Q: The target is deoxyuridine 5'-triphosphate nucleotidohydrolase: MKIKLEIKRLPHGANLPFPSYASEGAAGMDVVSAEDVILQPMQRYPVKTGFAVAIPNGYEIQVRARSGLALKHGIACPNAPGTIDSDYRGEVKILLINLGSEAFEIKRGDRIAQLILASVTQAVFCEVTDLDDTQRGHNGFGSTGI

The starting minibinder is: DEEEEELAEVIEEIVDAINELASAALEYMARYGEDDELTKRIFEMAHNFQKTAKDNAGDLEVLKALLEELRAAVEEYQ

Backbone model:
Amino acid sequence: MKIKLEIKRLPHGANLPFPSYASEGAAGMDVVSAEDVILQPMQRYPVKTGFAVAIPNGYEIQVRARSGLALKHGIACPNAPGTIDSDYRGEVKILLINLGSEAFEIKRGDRIAQLILASVTQAVFCEVTDLDDTQRGHNGFGSTGI
Amino acid sequence: DEEEEELAEVIEEIVDAINELASAALEYMARYGEDDELTKRIFEMAHNFQKTAKDNAGDLEVLKALLEELRAAVEEYQ
């Protein structure tokens, strides 16, 4: 099932692709940088993407790191899995930090992260006096449940 | 092949855990300041985990051991 996602291109995002899925079954959309940035070792920077989105109520966008950048170059995405809430209308920015020992160059148009559209389920508590007996262990940790 | 698939999965879990550790370090920095010694050690730990993973990217057993240490670090500082 696909959900309509309104997207607004900002001026510095001119001629860049919008986020897109690499394959039909992909969970995440690749997002590209809208700017040239050199990340020095231990420098963090919120990389501009050149667009904003209107996420429908009941959904959020999660930000995921690209494993190749992380493993090979030490580029971490510390807010992964970060969320972009349905009421946010500002430019989508991807916070990256260089944990490596060498400067890393991000060029405009480089793929820097993935975005995942996910449903948000809210709980409604129903108070009970007893919980159902399941695997018979109520071992604080390692219990099956929820 | 089976080993290559498991290697990719372990690497992905390591990357996720490194990101969690970096996120924890940023929270410590926000709470205690940039000069806080614990904050500095958490960032250095994240760097060292990344470097070890890169240096051993083809060694499944080393990466599995690294993942266990990394998850423990994440749990301690979250």
């Amino acid at each position: 099932m696909k959900i309509k996602l309104e997207i607004k291109r900002l001026p510095h995002g001119a001629n860049l692709p919008f986020p897109s899925y690499a394959s039909e079954g992909a969970a995440g959309m690749d997002v590209v940088s809208a700017e040239d940035v050199i990340l020095q070792p231990m420098q963090r920077y919120p990389v501009k993407t050149g667009f904003a989105v209107a996420i429908p109520n009941g959904y959020e966008i999660q930000v995921r790191a690209r494993s190749g950048l992380a493993l090979k170059h030490g580029i971490a995405c510390p807010n992964a899995p970060g969320t972009i809430d349905s009421d946010y209308r500002g430019e989508v920015k991807i916070l990256l930090i260089n944990l490596g020992s060498e400067a890393f160059e991000i060029k405009r148009g480089d793929r820097i992260a993935q975005l995942i559209l996910a449903s948000v389920t809210q709980a409604v508590f129903c108070e009970v006096t007893d919980l159902d007996d399941t695997q018979r262990g109520h071992n604080g940790f390692g219990s099956t449940g929820i | 092949d089976e080993e290559e698939e498991e290697l990719a999965e372990v690497i992905e879990e390591i990357v996720d855990a490194i990101n969690e550790l970096a996120s924890a370090a940023l929270e410590y920095m926000a709470r205690y300041g940039e000069d806080d010694e614990l904050t500095k050690r958490i960032f250095e730990m994240a760097h060292n985990f990344q470097k070890t993973a890169k240096d051993n990217a083809g060694d499944l057993e080393v990466l599995k051991a690294l993942l266990e240490e990394l998850r423990a670090a994440v749990e301690e500082y979250q």

A: All structures and binding changes here are computed rather than measured, reflecting how a structure prediction model judges each variant's interface.

Q: The first trial changes the binder's alanine 22 to leucine, glutamate 34 to glutamine and phenylalanine 43 to glutamine. What happens?

A: Predicted binding is greatly reduced. In the starting design, which remains the reference, Phe43 rests against the target's Met42 and Ile97, while Ala22 and Glu34 only graze the target. The variant cannot be placed reliably. Losing a hydrophobic contact or crowding position 22 could be responsible, but the mutations cannot be separated.

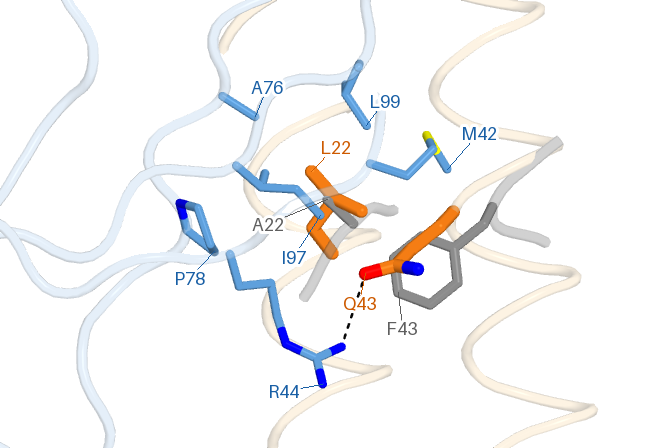
Phenylalanine 43 to glutamine and alanine 22 to leucine, with old side chains gray, new ones orange and target residues, including Met42, Pro78 and Ile97, blue. Dashes in these pictures mark polar contacts in a single prediction; some don't hold up in repeat predictions, and the text doesn't count them.

Q: What about leucine 26 to methionine?

A: It ranks about the same and is not kept. Either side chain lies against the target's Arg44 and Pro78, suggesting that both suit this patch. A salt bridge appears between binder Asp16 and target Arg64, without evident benefit.

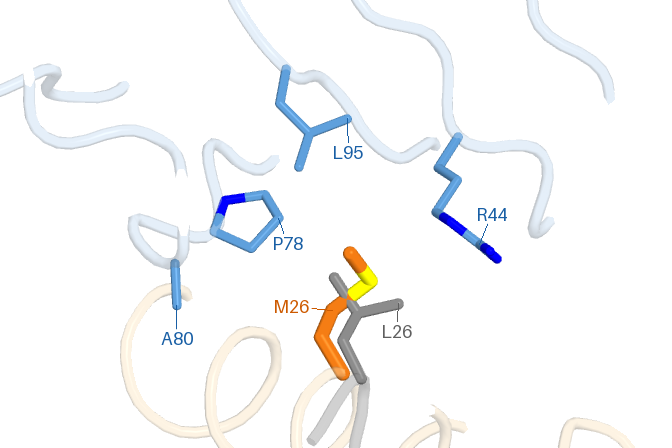
Leucine 26 to methionine, beside target Arg44 and Pro78.

Q: And asparagine 19 to phenylalanine, alanine 22 to serine and methionine 29 to leucine?

A: That variant ranks far worse. Asn19 normally hydrogen-bonds to the backbone of target Cys77, which a phenyl ring cannot do. The ring may also be too large, though with no dependable model of the complex, the cause stays uncertain.

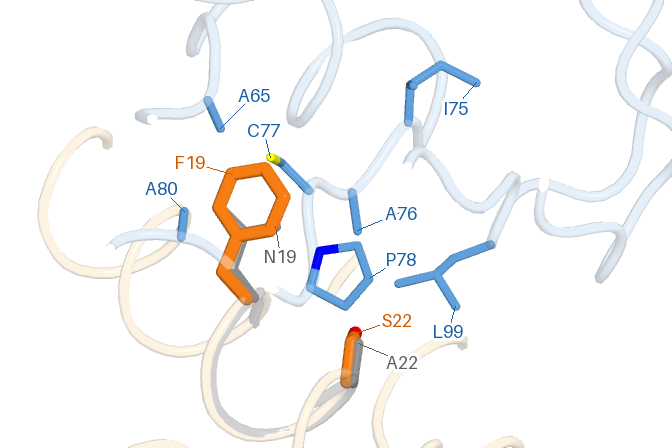
Asparagine 19 to phenylalanine and alanine 22 to serine, overlaid on the earlier pose near target Ala76, Cys77 and Pro78.

Q: How does methionine 29 to glutamate fare?

A: Computed binding goes up, and this becomes the reference. Methionine merely leans on the target's Arg44, whereas glutamate forms a salt bridge with it. Pairing the charges apparently outweighs a lost contact between binder His47 and target Gly100.

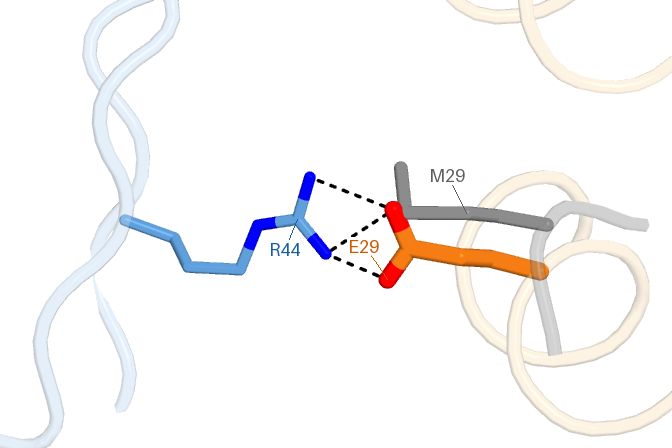
Methionine 29 to glutamate, beside target Arg44.

Q: What follows from isoleucine 11 to asparagine, serine 23 to tyrosine and glutamate 29 to tryptophan?

A: Predicted binding falls sharply, and no convincing bound arrangement emerges. The mutations remove the hydrophobic side chain touching target Leu71, put a large ring where serine meets target Pro78, and take away the charge paired with target Arg44. Any of these could hurt.

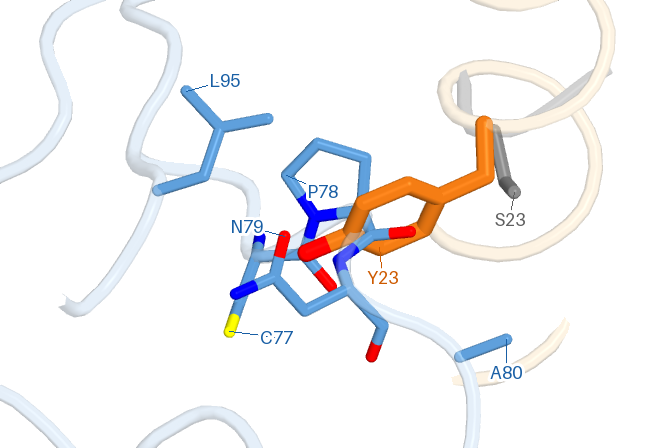
Serine 23 to tyrosine, overlaid on the earlier pose near target Pro78, Asn79 and Ala80.

Q: What about glutamate 12 to aspartate with asparagine 19 to glycine?

A: The pair is predicted to bind more tightly, and both mutations enter the reference. Glu12 hardly reaches target Ser67, but the shorter Asp12 hydrogen-bonds to it, and binder Val15 now touches it too. Gly19 gives up the hydrogen bond to target Cys77. Removing that side chain may let the first helix settle closer, although neither mutation can be credited alone.

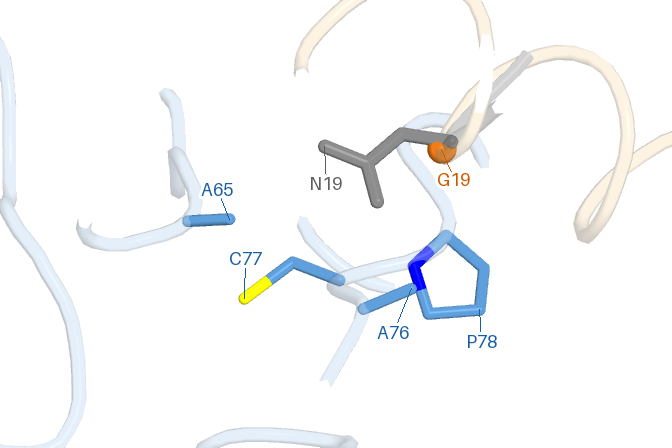
Asparagine 19 to glycine, near target Ala76, Cys77 and Pro78.

Q: And glutamate 20 to arginine?

A: Predicted binding is essentially unchanged, so the reference stands. Glu20 only brushes target Asn79, and arginine finds no lasting partner, which probably explains why reversing the charge matters so little.

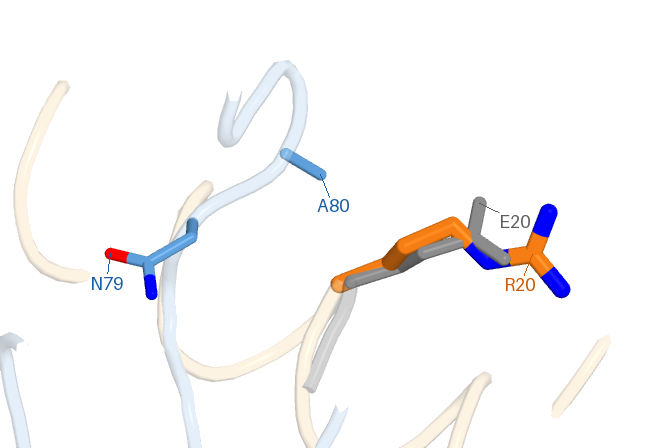
Glutamate 20 to arginine, near target Asn79 and Ala80.

Q: The next trial combines aspartate 12 to serine, glutamate 20 to glycine and alanine 53 to glycine. How does it rank?

A: It ranks worse. Ser12 loses the hydrogen bond to target Ser67, and binder Lys54 loses its bond to the backbone of target Lys72, although His47 regains target Gly100. Positions 20 and 53 have little contact to lose, but glycines there may destabilize the helices.

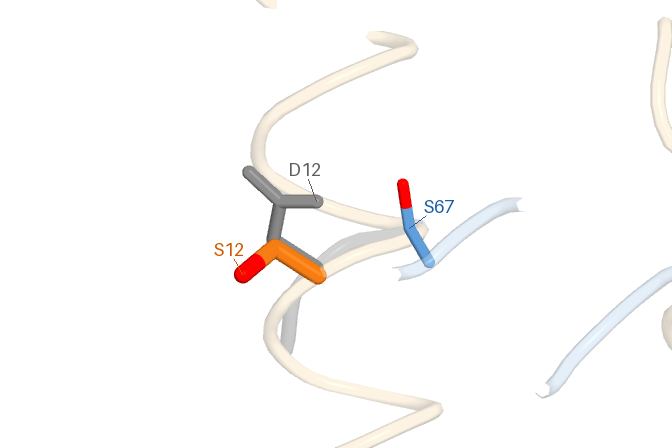
Aspartate 12 to serine, beside target Ser67.

Q: What of glycine 19 to serine, serine 23 to glycine and glutamine 50 to arginine?

A: Computed binding goes down. Ser19 gains a hydrogen bond to the backbone of target Cys77, while Gly23 gives up those to target Asn79 and Ala80. Arg50 keeps glutamine's bond to the backbone of target Leu71 and adds one to that of Lys72, but binder Lys54 loses its hold on that same lysine. Arginine may therefore displace a useful neighbour.

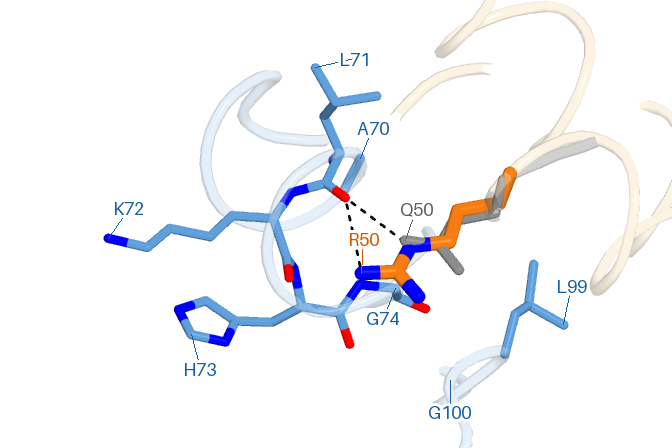
Glutamine 50 to arginine, near target Leu71, Lys72, His73 and Gly74.

Q: And glycine 19 to tyrosine with glutamate 20 to asparagine?

A: This is expected to reduce affinity greatly. Tyr19 reaches the target's Ala65 and Ala76, and Asn20 hydrogen-bonds to its Asn79. However, binder Asp12 and Val15 both leave target Ser67, and Asp16 loses its salt bridge to target Arg64. The ring plausibly props this part of the helix away.

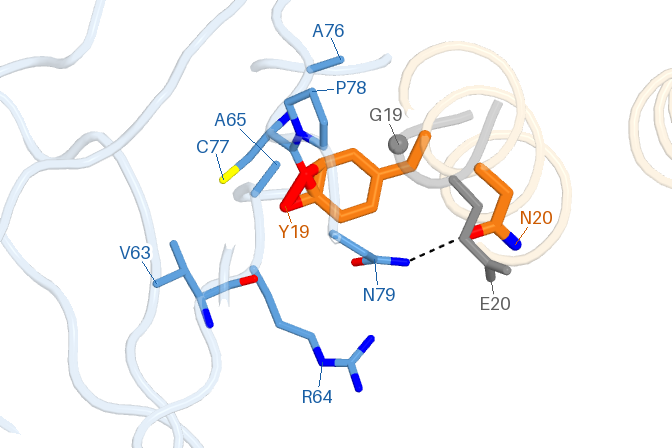
Glycine 19 to tyrosine and glutamate 20 to asparagine, near target Ala65, Ala76 and Asn79.

Q: What does serine 23 to glycine do alongside leucine 26 to methionine?

A: The variant ranks about level with the reference and is not adopted. Serine's hydrogen bonds disappear, Met26 keeps leucine's partners, and the backbone of binder Gly19 bonds to that of target Asn79. The gains and losses may cancel.

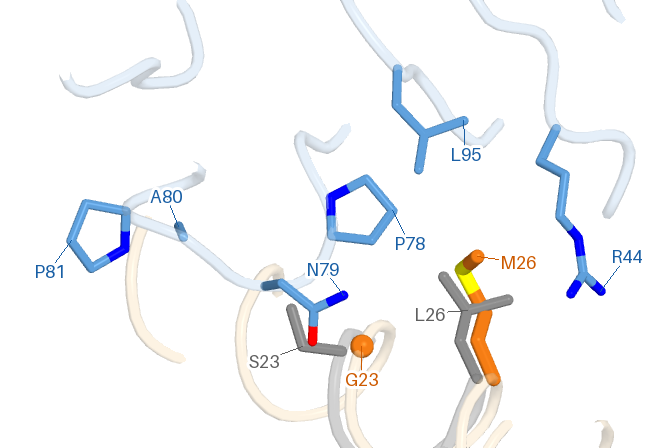
Leucine 26 to methionine and serine 23 to glycine, near target Arg44, Pro78 and Asn79.

Q: How about histidine 47 to leucine and lysine 54 to aspartate?

A: The design is predicted to bind much more weakly. His47 and Lys54 hydrogen-bond to the target backbone at Leu99 and Lys72, respectively. Their replacements still touch the target but make neither bond, and binder Ala46 loses target Leu99. The second helix seems to depend on hydrogen-bond donors at one or both positions.

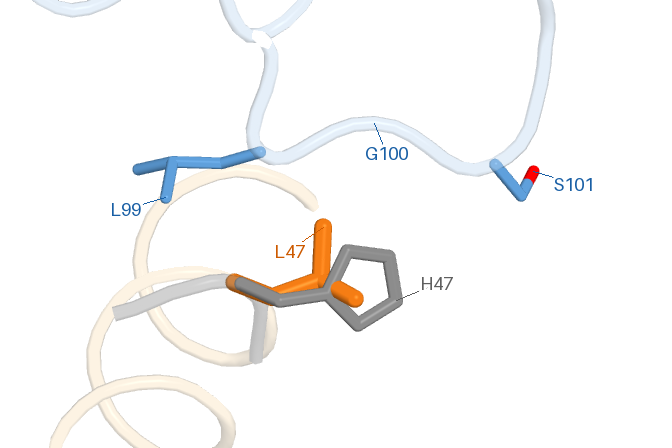
Histidine 47 to leucine, beside target Leu99, Gly100 and Ser101.

Q: What happens with aspartate 16 to glutamine, serine 23 to glycine and leucine 26 to methionine?

A: Predicted binding is improved, and all three join the reference. The latter two make no difference as a pair, which points to Gln16, at least in this setting. It lies along target Arg64 and hydrogen-bonds to the backbone of target Ala65, while binder Asp12 takes over the salt bridge. The binder thus seems to gain a bond while keeping the charge pair. Its Gly23 also makes a backbone hydrogen bond with target Pro78, and Ala22 settles against target Leu99.

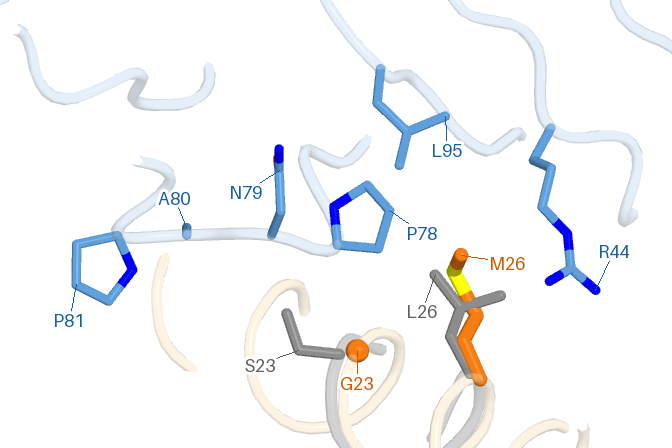
Leucine 26 to methionine and serine 23 to glycine, near target Arg44, Pro78 and Ala80.

Q: And alanine 8 to aspartate with glycine 19 to aspartate?

A: Computed binding holds roughly steady, and neither is kept. Position 8 has no stable partner either way. Asp19 nestles against the target's Ala76, Cys77 and Ala80 and bonds to the Cys77 backbone. That perhaps compensates for losing the binder's Asp12 salt bridge and Gln16 contacts.

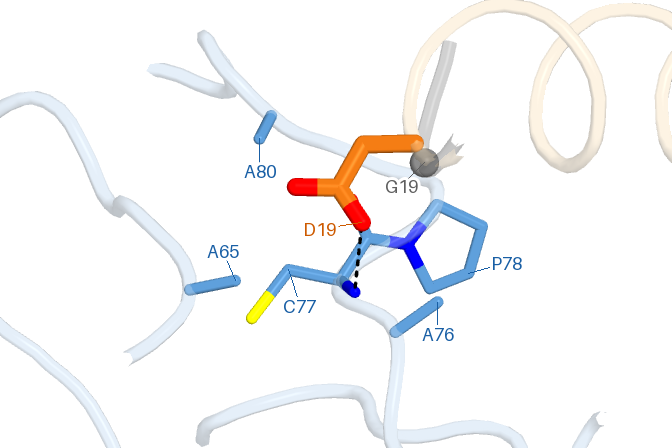
Glycine 19 to aspartate, near target Ala76, Cys77 and Ala80.

Q: What about glutamate 20 to leucine, methionine 26 to histidine and glutamine 50 to histidine?

A: This trial ranks far worse. Leu20 stays peripheral, His26 only skims the target's Arg44 and Pro78, and His50 bonds to the backbone of target Ala70 instead of Leu71. Looser packing at 26 and the shifted bond at 50 are both plausible causes.

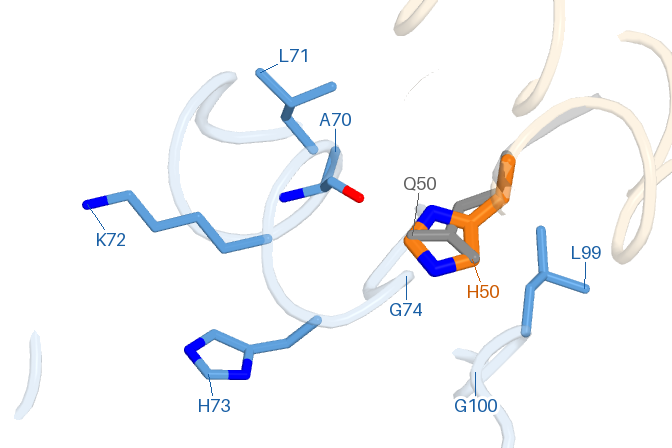
Glutamine 50 to histidine, near target Ala70, Leu71 and Gly74.

Q: How do phenylalanine 43 to methionine and glutamine 50 to tyrosine fare?

A: Predicted binding is reduced. Met43 still meets the target's Met42 and Ile97. Tyr50 touches more of the target but forfeits the hydrogen bond to its Leu71, and binder Lys54 no longer rests against target Lys72. That suggests trouble at position 50, without clearing Met43.

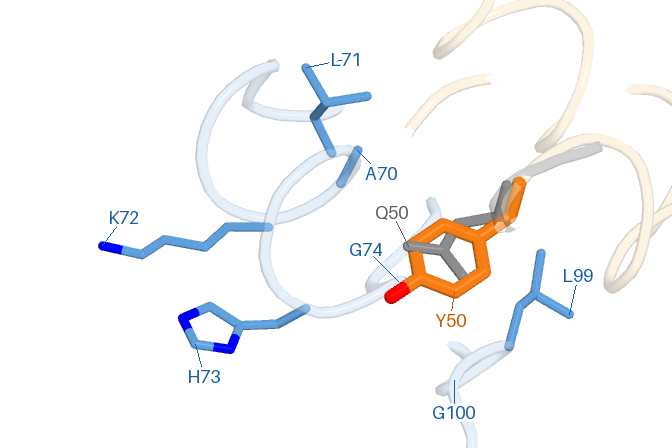
Glutamine 50 to tyrosine, near target His73, Gly74, Leu99 and Gly100.

Q: What does glycine 19 to tryptophan do?

A: Computed binding drops steeply. Tryptophan spreads across the target's Arg64, Ala65, Ala70, Ala76 and Ala80, while the binder's Asp12 salt bridge and Gln16 contacts vanish. The Asp19 variant tolerates those same losses, so they are not the whole explanation. Bulk probably matters, consistent with the phenylalanine and tyrosine trials here.

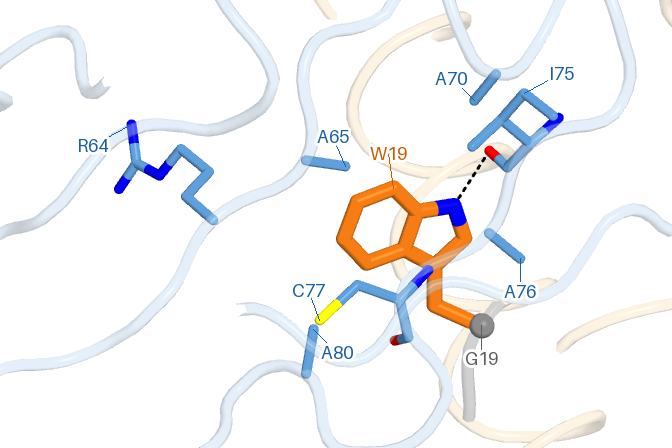
Glycine 19 to tryptophan, near target Arg64, Ala65 and Ala76.

Q: And alanine 22 to glycine with lysine 54 to tyrosine?

A: Together they are expected to reduce affinity. Gly22 largely loses contact with target Leu99, and Tyr54 lies against target Leu71 and Lys72 without lysine's hydrogen bond. New contacts from binder His47 to target Gly100 and Ser101 apparently do not make up the difference.

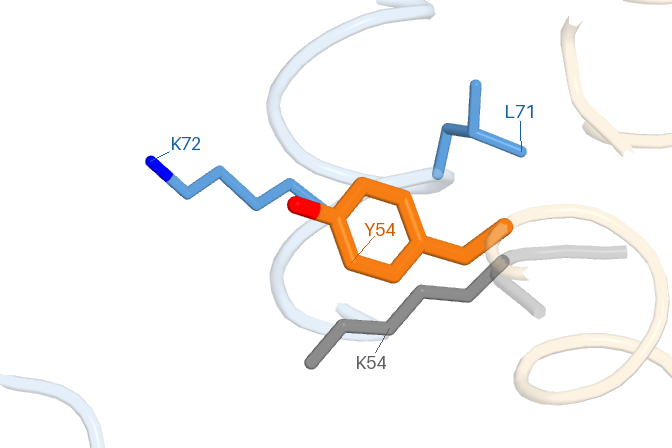
Lysine 54 to tyrosine, beside target Leu71 and Lys72.

Q: Which design ranks best overall?

A: The reference carrying glutamate 12 to aspartate, aspartate 16 to glutamine, asparagine 19 to glycine, serine 23 to glycine, leucine 26 to methionine and methionine 29 to glutamate. It ranks far better than the start, with a confidently predicted interface.

Its sequence is: DEEEEELAEVIDEIVQAIGELAGAAMEYEARYGEDDELTKRIFEMAHNFQKTAKDNAGDLEVLKALLEELRAAVEEYQ

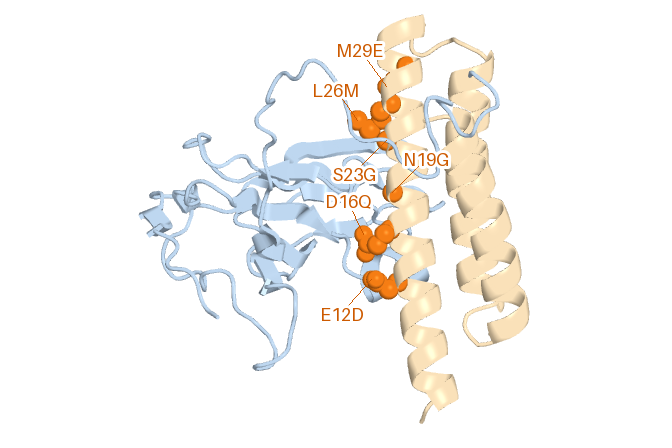
The final complex, with the target pale blue, the binder pale orange and side chains that differ from the start as orange spheres.

Q: What does this target want from a binder?

A: On the first helix, the predictions favor acidic side chains facing the target's arginines: Glu29 at Arg44, and Asp12 at Arg64 and Ser67. They also favor Gln16 reaching the target backbone at Ala65. Binder Ile11, Val15 and either leucine or methionine at 26 supply hydrophobic contact. Between them, the best design keeps positions 19, 22 and 23 small, although aspartate appears tolerable at 19.

On the second helix, the predictions favor retaining hydrophobic Phe43 against target Met42 and Ile97, and Ala46 against target Leu99. The donors His47, Gln50 and Lys54 bond to the target backbone, though the evidence for this helix comes only from combined mutations.

The clearest thing to avoid is an aromatic ring at binder position 19. Trading the second helix's hydrogen bonds for broader packing also looks unfavorable: touching more of this target does not by itself improve predicted binding.